# Reading a Binder Interface on a SnoaL-like Domain, Swap by Swap

An arginine stands out at the edge of this binding site: a fixed positive charge beside a surface built largely from proline, alanine, phenylalanine and other nonpolar side chains. A good partner has to satisfy that charge and cover the greasy ground around it. The target is a SnoaL-like domain-containing protein from Actinomycetes, and the binder is a 65-residue minibinder made of three helices and connecting loops.

Target sequence: MTDVHEIEQLLYRYAIAIDTRNWDLLDSCFTPDAAIVMSVAGRYPTPAHYRDKAKVVLAGLDATHHVFSAVTVQVDGDRATAHSYYQAQHCRNALAPRSLFLIGGWVDDELTRVDGRWLISSRRGTAVWFDGNPAVLDMDVQPGANPALLA

Starting binder sequence: GKTEFIQENEKDTIDLMVYLNQLARQIDPEEELSDDEIVEKAGERNPKFPEIAKALLERGMLYYI

This is the structural model for those sequences.
């Protein structure tokens, strides 16, 4: 497996981890001290902080679907950088029929080879465009917003 | 409720989210904007945006995963 292919598989592992709420798998994508910055307010000094926030944010979402593409990798020994496009679909059924909010942008990763495996050592995510109902991201959606879901 | 506020201000909310992310791309990676600075920058763009920015911050809508 080439370095580029392994790094692409690492991005897919991250997407699966988030979308299936597999926290051990999510932790496996990063060096333990990786800093993660997601747009304006999402600053996470370690993967443990990122995971704990993701648990809270994703608890209210019925589904997410993260897609990575257009991956460009530069490898220099045991270090690499990767730039990739992403789209992240978010679903909150309580807000039907406007239950979806899509975020598109890119991710810039620094990576380090540790014990023969590539891991993300720094991540910066940039949100560029949005489509749908932004209230889907509102973590304060109350029970009973859709009475049919309470039956 | 607060969900209704976001839905009633949907276009302005999306416009603000776009603006704040454009701003974040121009900032030194080592620099961090506080919540107050985010609200201030929102107001510099549009006088309607500070109230929306406060709501987005309070409701955790700027913490992308």
């Amino acid at each position: 497996m080439t370095d580029v292919h392994e790094i692409e598989q690492l991005l897919y592992r991250y997407a699966i981890a988030i979308d299936t709420r597999n926290w051990d798998l999510l932790d496996s994508c990063f060096t333990p001290d990786a800093a993660i910055v997601m747009s304006v307010a999402g600053r996470y000094p370690t993967p443990a902080h990122y995971r704990d926030k993701a648990k809270v944010v994703l608890a209210g979402l019925d589904a997410t679907h993260h897609v990575f593409s257009a991956v460009t990798v530069q490898v220099d020994g045991d270090r690499a950088t990767a730039h990739s496009y992403y789209q992240a679909q978010h679903c909150r059924n309580a807000l039907a029929p406007r239950s979806l909010f899509l975020i598109g942008g890119w991710v810039d990763d620094e990576l380090t080879r540790v014990d023969g495996r590539w891991l993300i050592s720094s991540r910066r995510g940039t949100a560029v465009w949005f489509d749908g109902n932004p209230a889907v991201l509102d973590m304060d959606v109350q029970p009973g917003a859709n009475p049919a879901l309470l039956a | 409720g607060k969900t209704e506020f976001i839905q009633e201000n949907e276009k302005d909310t999306i416009d603000l989210m776009v603006y704040l992310n454009q701003l974040a791309r121009q900032i030194d990676p080592e620099e961090e904007l506080s919540d107050d600075e985010i609200v201030e920058k929102a107001g510099e763009r549009n006088p309607k945006f500070p109230e929306i920015a406060k709501a987005l911050l309070e409701r955790g809508m700027l913490y992308y995963i």

The arginine is the target's Arg98. In the starting design, Glu10 on the binder's first helix formed a salt bridge with it. The same helix ran over the target's Pro134, Phe101 and Phe130, while the C-terminal residue, Ile65, sat among Ile18, Tyr50, Ala54 and Val57 of the target. Near the end of helix 1, the binder met a target loop containing Ser39, Val40 and Arg43.

Each variant below was compared with the parent sequence, meaning the best design up to that point. Structures and outcomes alike are computed: a model's judgement of the interface, not a laboratory assay, decides each label.

## E10K

The first swap replaced Glu10, which paired with the target's Arg98 and lay against Pro134. When E10K was put into the binder, predicted affinity for the target fell, so the parent sequence stayed unchanged. The modelled pose shifted. Lys10 now formed a salt bridge with the target's Asp131, packed on Phe130 and hydrogen-bonded to that residue's backbone. The likely reason is charge: lysine cannot pair with Arg98, and its new partners apparently did not make up the difference.

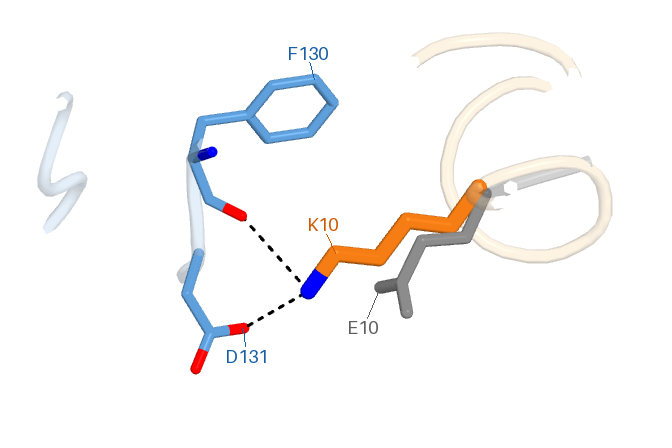
E10K, with the old side chain in gray, the new one in orange and the target's Phe130 and Asp131 in blue; the old binder is laid onto the new pose. Throughout, dashed lines are the polar contacts of just the one model drawn; some don't hold up in repeat predictions, and the text doesn't count them.

## M17F/Y64K

This variant changed two residues. Met17, on helix 1, packed on the target's Phe101 and Phe130. Tyr64, in the C-terminal loop, covered Ser39, Ile103, Ala127, Phe130 and Leu137. In silico, M17F/Y64K should not alter affinity for the target, and neither swap was kept. Phe17 held both phenylalanines and added Pro134. Lys64 gave up most of the tyrosine's surface, keeping Leu137 and gaining hydrogen bonds to His66 and His90. The aromatic gain may have offset the aromatic loss, but the pair cannot be separated.

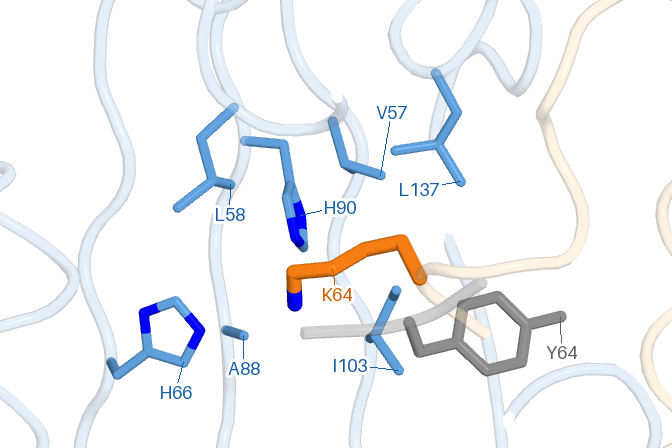
Y64K, drawn with target residues including His66, His90, Ile103 and Leu137.

## I38V/I65K

Ile38, on helix 2, packed on the target's Val40. Ile65 packed on Ile18, Tyr50, Ala54 and Val57, and its backbone hydrogen-bonded to Tyr14. The complex formed by the target and the I38V/I65K binder was predicted to be looser than with the parent sequence, which was retained. Val38 had no lasting contact with the target, and Lys65 was left with only Ile103. A charged lysine is a poor match for a largely nonpolar pocket, which probably contributed, although the shorter side chain at 38 may have mattered too.

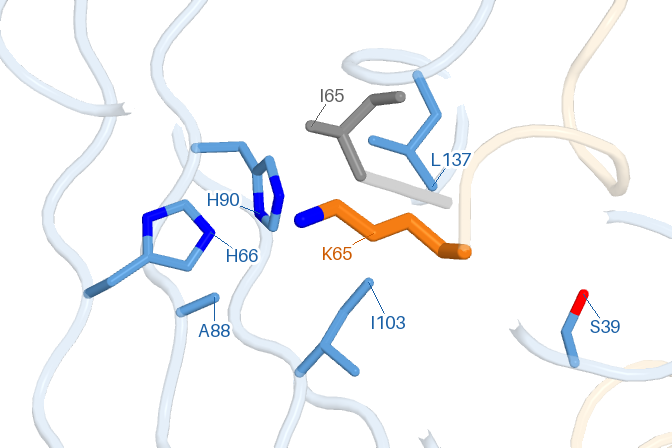
I65K, with the old binder laid onto the new pose and target residues including His66, His90, Ile103 and Leu137.

## E10R/I65R

Here Glu10, the partner of Arg98, and Ile65, the plug in the nonpolar pocket, were both replaced by arginine. Summed up in a word, the predicted effect of E10R/I65R on affinity was worse, and by a wide margin. The parent sequence was unchanged. Arg10 still packed on Arg98 and Pro134, but now set like charge against like. Arg65 lost the whole set of pocket contacts, keeping only a backbone hydrogen bond, now to His90. Misplaced positive charge at both sites is a reasonable inference, though the variant does not show how much each swap cost.

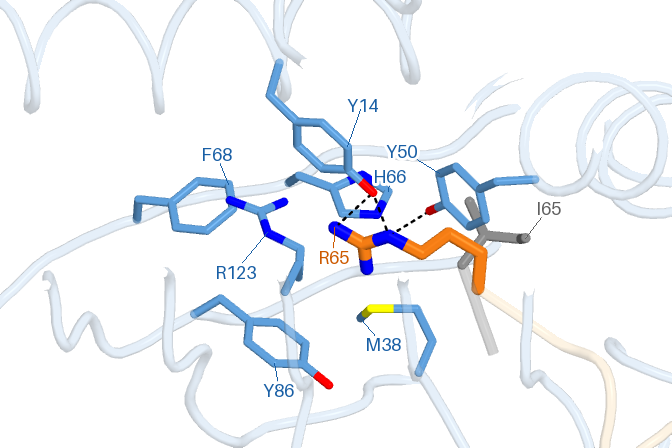
I65R, drawn with target residues including Tyr14, Tyr50, His66 and Arg123.

## E10D

Position 10 was tested again, this time with the other acidic residue. Glu10 still formed its salt bridge with the target's Arg98 and packed on Pro134. When E10D was introduced, the complex with the target was predicted to be no different, and the parent sequence kept its glutamate. Asp10 made the same salt bridge and the same contact with Pro134. The preserved negative charge probably explains the result, with the slightly shorter side chain making little difference.

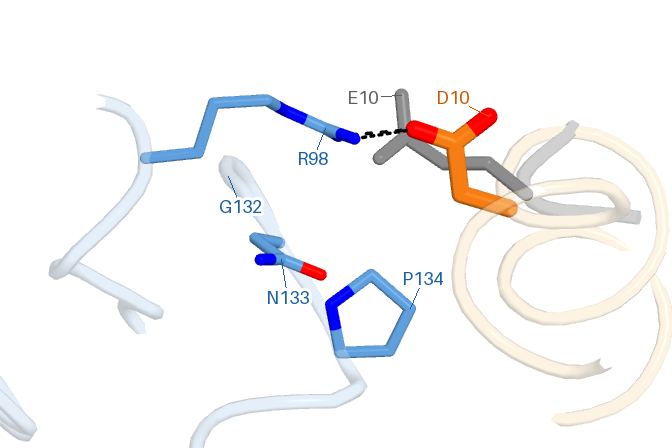
E10D, drawn with the target's Arg98, Gly132, Asn133 and Pro134.

## I6Y

Ile6, near the start of helix 1, packed on the target's Pro134 and Ala135. When I6Y was put into the binder, predicted affinity for the target held, and the isoleucine remained in the parent sequence. Tyr6 kept Ala135 and exchanged Pro134 for Asp138, while the neighboring Thr3 lost its hydrogen bond to Asp138. A tyrosine ring can still cover a small nonpolar residue such as alanine, which may be why the substitution was tolerated.

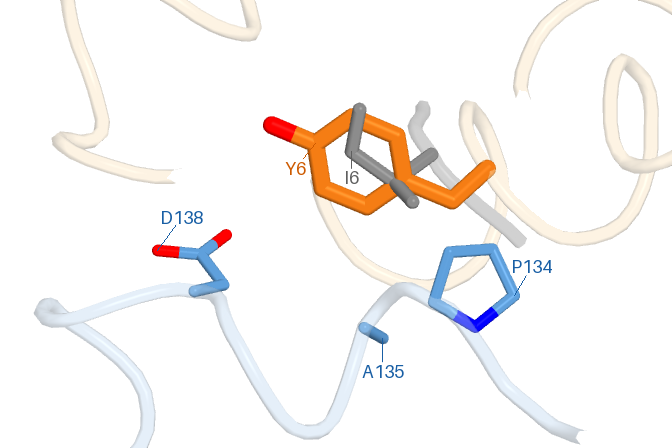
I6Y, drawn with the target's Pro134, Ala135 and Asp138.

## A24Q/R25E

These neighbors lie toward the end of helix 1. Ala24 packed on the target's Val40, and its backbone hydrogen-bonded to Arg124; Arg25 packed on Thr126. In silico, A24Q/R25E should lower affinity for the target, so neither swap was carried forward. Gln24 still touched Val40 and Glu25 still touched Thr126, but the backbone bond to Arg124 was gone. That lost bond may account for part of the decline; the contacts do not show which swap was responsible.

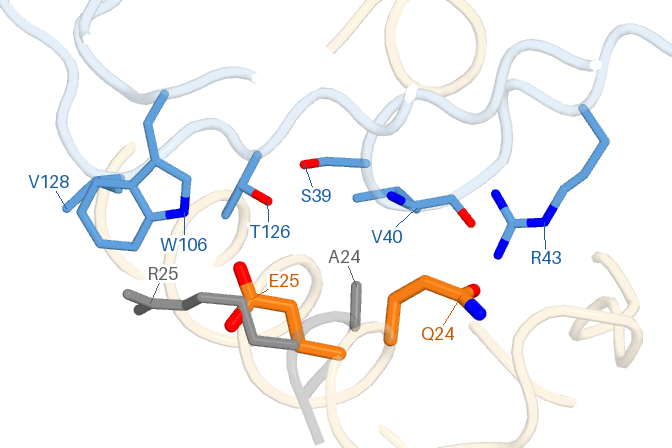
A24Q/R25E, drawn with target residues including Val40, Arg43 and Thr126.

## N21E/P29I

Asn21, on helix 1, hydrogen-bonded to the target's Ser39 and packed on Ala127. Pro29, in the following loop, only grazed Arg43 and Arg124. The complex formed by the target and the N21E/P29I binder was predicted to be tighter than with the parent sequence. Both swaps were carried forward, making this variant the new parent. Glu21 packed on Ser39 and Ala127, and its side chain hydrogen-bonded to the backbone of Val40. Ile29 packed on Val37, and its backbone bonded to Arg43. The added nonpolar contact at Val37 and the new polar contact at Val40 are both plausible contributors, with the credit undivided.

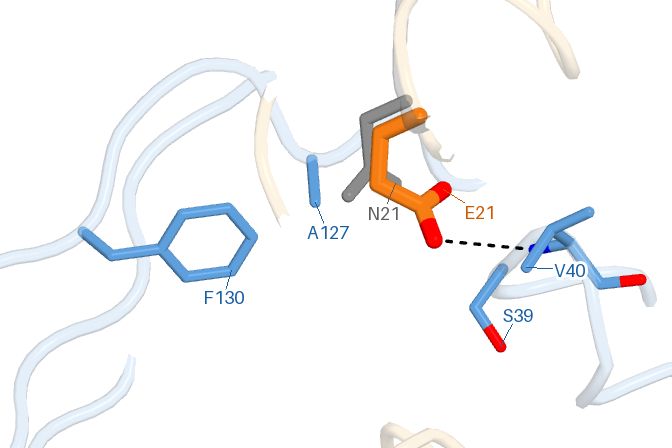
N21E, drawn with the target's Ser39, Val40, Ala127 and Phe130.

## Y63D

Tyr63, in the C-terminal loop, packed on the target's Ala41 and Lys53. Summed up in a word, the predicted effect of Y63D on affinity was neutral, and the tyrosine stayed. Asp63 lost Ala41 but formed a salt bridge with Lys53 and a hydrogen bond to Tyr44. The opposite charge facing Lys53 probably compensated for the lost aromatic surface.

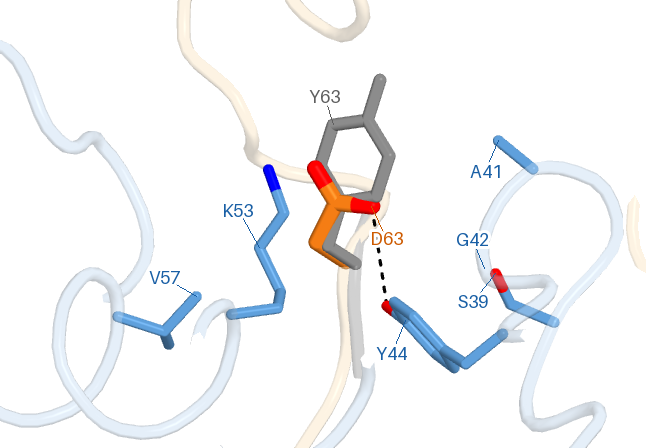
Y63D, drawn with target residues including Ala41, Tyr44 and Lys53.

## L33Y

Leu33, in the loop before helix 2, made only marginal contact with the target's Val40. When L33Y was introduced, the complex with the target was predicted to be no different, so the parent sequence did not change. Tyr33 made the same marginal contact. With so little of either side chain engaged, the added size and hydroxyl group probably had little to act on.

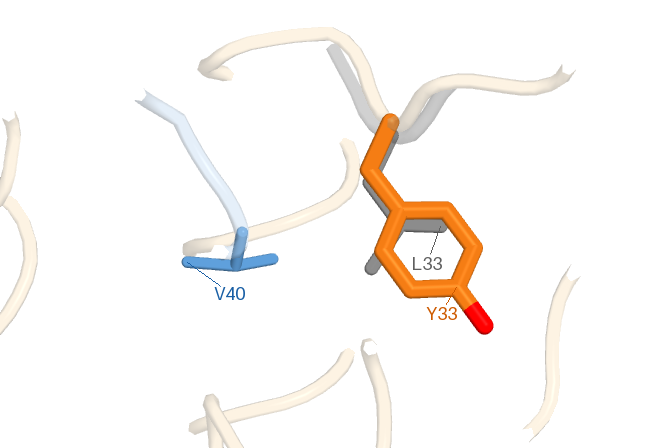
L33Y, drawn with the target's Val40.

## L20R/I29V

Leu20, on helix 1, brushed the target's Val40. Ile29, inherited from the N21E/P29I variant, packed on Val37 and made a backbone hydrogen bond to Arg43. When L20R/I29V was put into the binder, predicted affinity for the target fell, and both original residues were retained. Arg20 gained firmer contact with Val40, but Val29 lost Val37 and the backbone bond, keeping only a slight touch on Arg43. Valine is smaller than isoleucine, which may explain the lost packing, though the arginine could also have contributed to the decline.

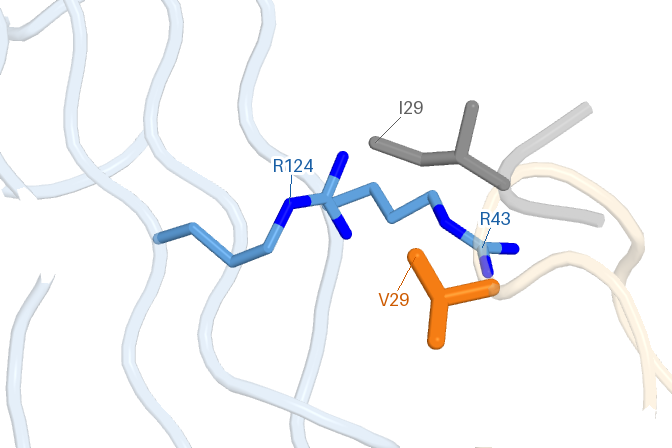
I29V, with the old binder laid onto the new pose and the target's Arg43 and Arg124 drawn.

## E10K/M61R

Glu10 again supplied the salt bridge to the target's Arg98. Met61, in the C-terminal loop, packed on Pro134, Leu137 and Asp138. In silico, E10K/M61R should lower affinity for the target, so the parent sequence stood. Arg61 formed a salt bridge with Asp138 but lost Pro134. Lys10 kept Pro134 and hydrogen-bonded to the backbone of Gly132, yet placed its positive charge near Arg98. That repulsion is a likely cause, in keeping with E10K alone; the separate effect of M61R remains unknown.

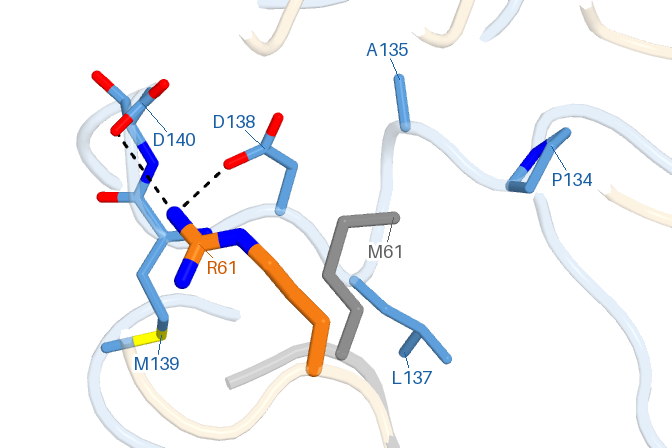
M61R, drawn with target residues including Pro134, Leu137 and Asp138.

## M61W

Met61 was then changed alone, again starting from its contacts with the target's Pro134, Leu137 and Asp138. The complex formed by the target and the M61W binder was predicted to be looser than with the parent sequence, and the methionine was kept. Trp61 only skimmed Val40, Ala41 and Leu137, losing Pro134 and Asp138 altogether. Tryptophan is much bulkier and more rigid than methionine, so it may simply not have fitted the same space.

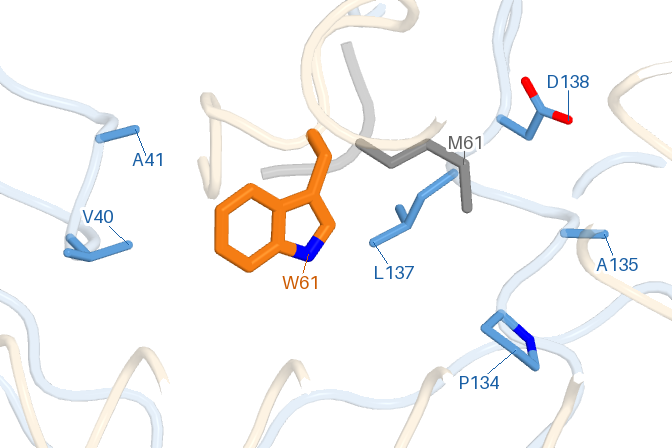
M61W, drawn with target residues including Val40, Pro134, Leu137 and Asp138.

## Q7K/L20G

Gln7 packed on the target's Ala135, while Leu20 lightly touched Val40; both belong to helix 1. Summed up in a word, the predicted effect of Q7K/L20G on affinity was worse, and neither swap was adopted. Lys7 had no lasting contact, and Gly20 touched Val40 as lightly as leucine had. Glycine tends to loosen helices, which may have contributed alongside the lost contact at position 7, but the two effects cannot be told apart.

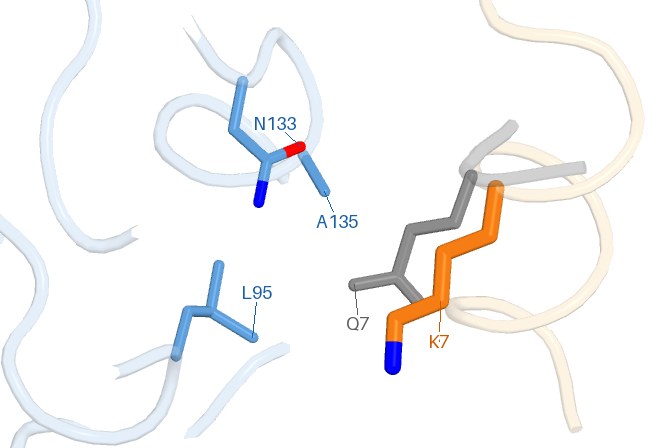
Q7K, drawn with the target's Leu95, Asn133 and Ala135.

## E32M

Glu32, in the loop before helix 2, packed on the target's Arg43. When E32M was introduced, the complex with the target was predicted to be no different, and the glutamate remained. Met32 also packed on Arg43, although the neighboring Glu31 lost its backbone hydrogen bond to that arginine. The contact at position 32 seems to have depended more on packing than on charge, since an uncharged side chain served as well.

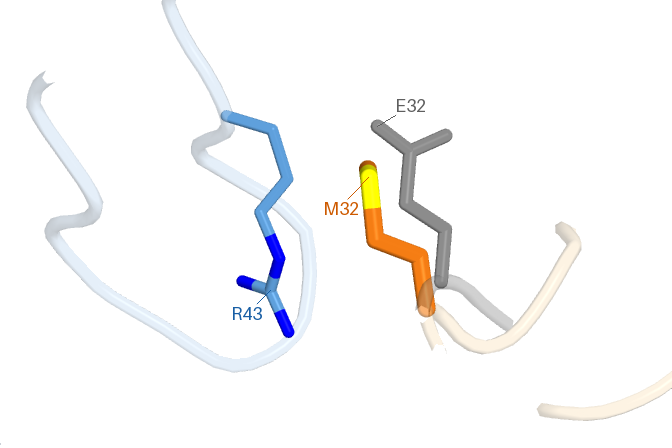
E32M, drawn with the target's Arg43.

## E21K

Glu21, carried forward earlier, packed on the target's Ser39 and Ala127 and hydrogen-bonded through its side chain to the backbone of Val40. When E21K was put into the binder, predicted affinity for the target fell steeply, and the glutamate was retained. Lys21 lost Ser39 and Val40 but packed on Ala127, Val128 and Phe130, with hydrogen bonds to the backbones of Ala127 and Val128. These contacts do not explain so large a drop. The reversal of charge may be involved, but that is only an inference.

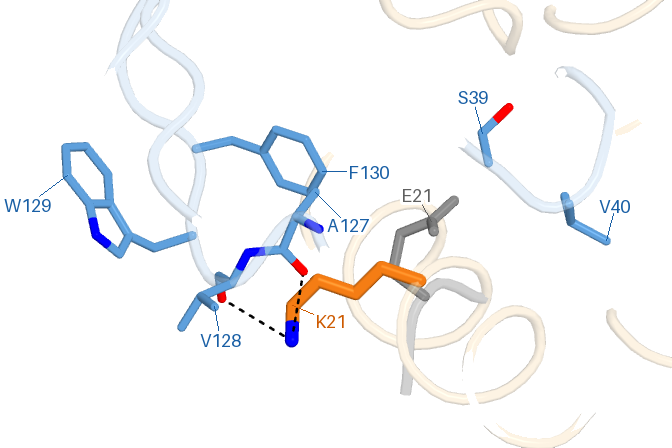
E21K, drawn with target residues including Ser39, Val40, Ala127 and Val128.

## L62E/Y63K

Leu62 made a backbone hydrogen bond to the target's Ser39, and Tyr63 packed on Ala41 and Lys53. In silico, L62E/Y63K should lower affinity for the target, so the parent sequence kept both residues. Glu62 formed a salt bridge with Lys53 and retained the bond to Ser39. Lys63 packed on Tyr50, Lys53 and Val57 but lost Ala41. Elsewhere, Glu21 lost its bond to the backbone of Val40. Placing Lys63 beside the target's Lys53 probably carried a charge penalty, though the joint variant does not isolate it.

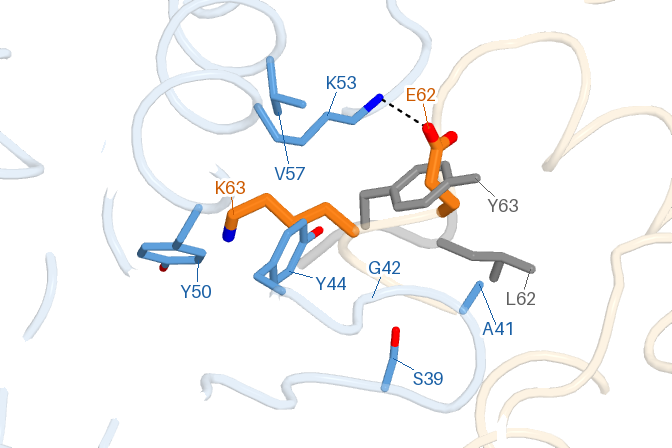
L62E/Y63K, drawn with target residues including Ser39, Gly42, Tyr50 and Lys53.

## A24N

Ala24 packed on the target's Val40 and made a backbone hydrogen bond to Arg124. The complex formed by the target and the A24N binder was predicted to be tighter than with the parent sequence, and the swap was carried forward. Asn24 kept both contacts, added packing on Ser39 and gained a side-chain hydrogen bond to Arg43. A small polar side chain beside polar residues is the likely advantage, and here a single swap accounts for the change.

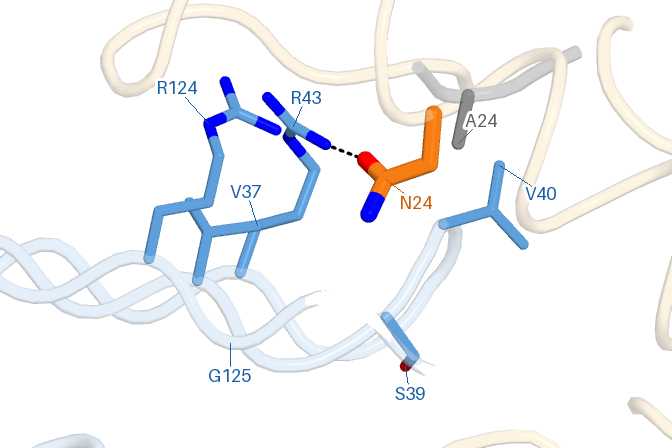
A24N, drawn with target residues including Ser39, Val40, Arg43 and Arg124.

## The Final Design

The best design overall combined N21E, P29I and A24N. It was predicted to bind far better than the starting design, and its modelled interface was a confident one. Whether it binds in reality is unknown.

Final binder sequence: GKTEFIQENEKDTIDLMVYLEQLNRQIDIEEELSDDEIVEKAGERNPKFPEIAKALLERGMLYYI

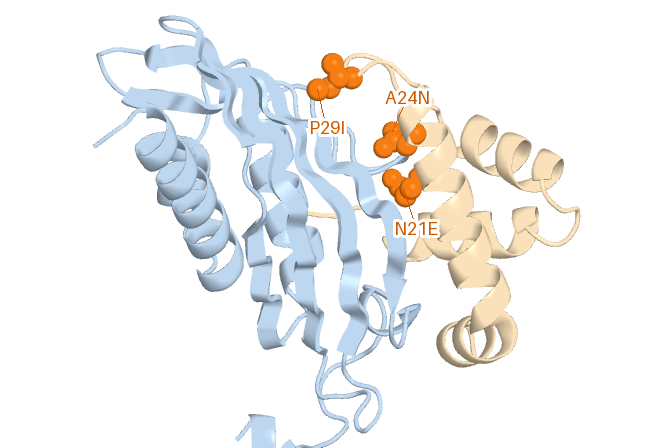
The whole final complex, with the target in pale blue, the binder in pale orange and the side chains that differ from the start shown as orange spheres.

## What This Target Wants from a Binder

The predictions favor an acidic side chain at binder position 10, facing the target's Arg98. Glutamate and aspartate served equally well, while every variant with a positive charge there fared worse, including E10K alone.

Around the target's Ser39–Arg43 loop, they favor glutamate at position 21 and asparagine at position 24. Lysine at 21 was strongly disfavored. Glutamine at 24 also fared worse, but only alongside R25E. Isoleucine at 29 suits the nonpolar surface near Val37; its benefit arrived together with N21E, and the case against valine is clouded by L20R.

At the C-terminal end, a nonpolar isoleucine at position 65 appears to suit the pocket formed by Ile18, Tyr50, Ala54 and Val57. Lysine and arginine there both accompanied declines, though never alone. Methionine at 61 is favored over bulky tryptophan, while arginine there was tested only with E10K. Position 63, near Lys53, accepted tyrosine or aspartate; lysine is doubtful, having been tried only with L62E.

Positions 6, 32 and 33 tolerated the swaps tried. The broad caution is against adding positive charge near the target's arginines and Lys53, or in its nonpolar pocket. New contacts alone are not a reliable guide: several variants gained them and were still predicted to bind less well.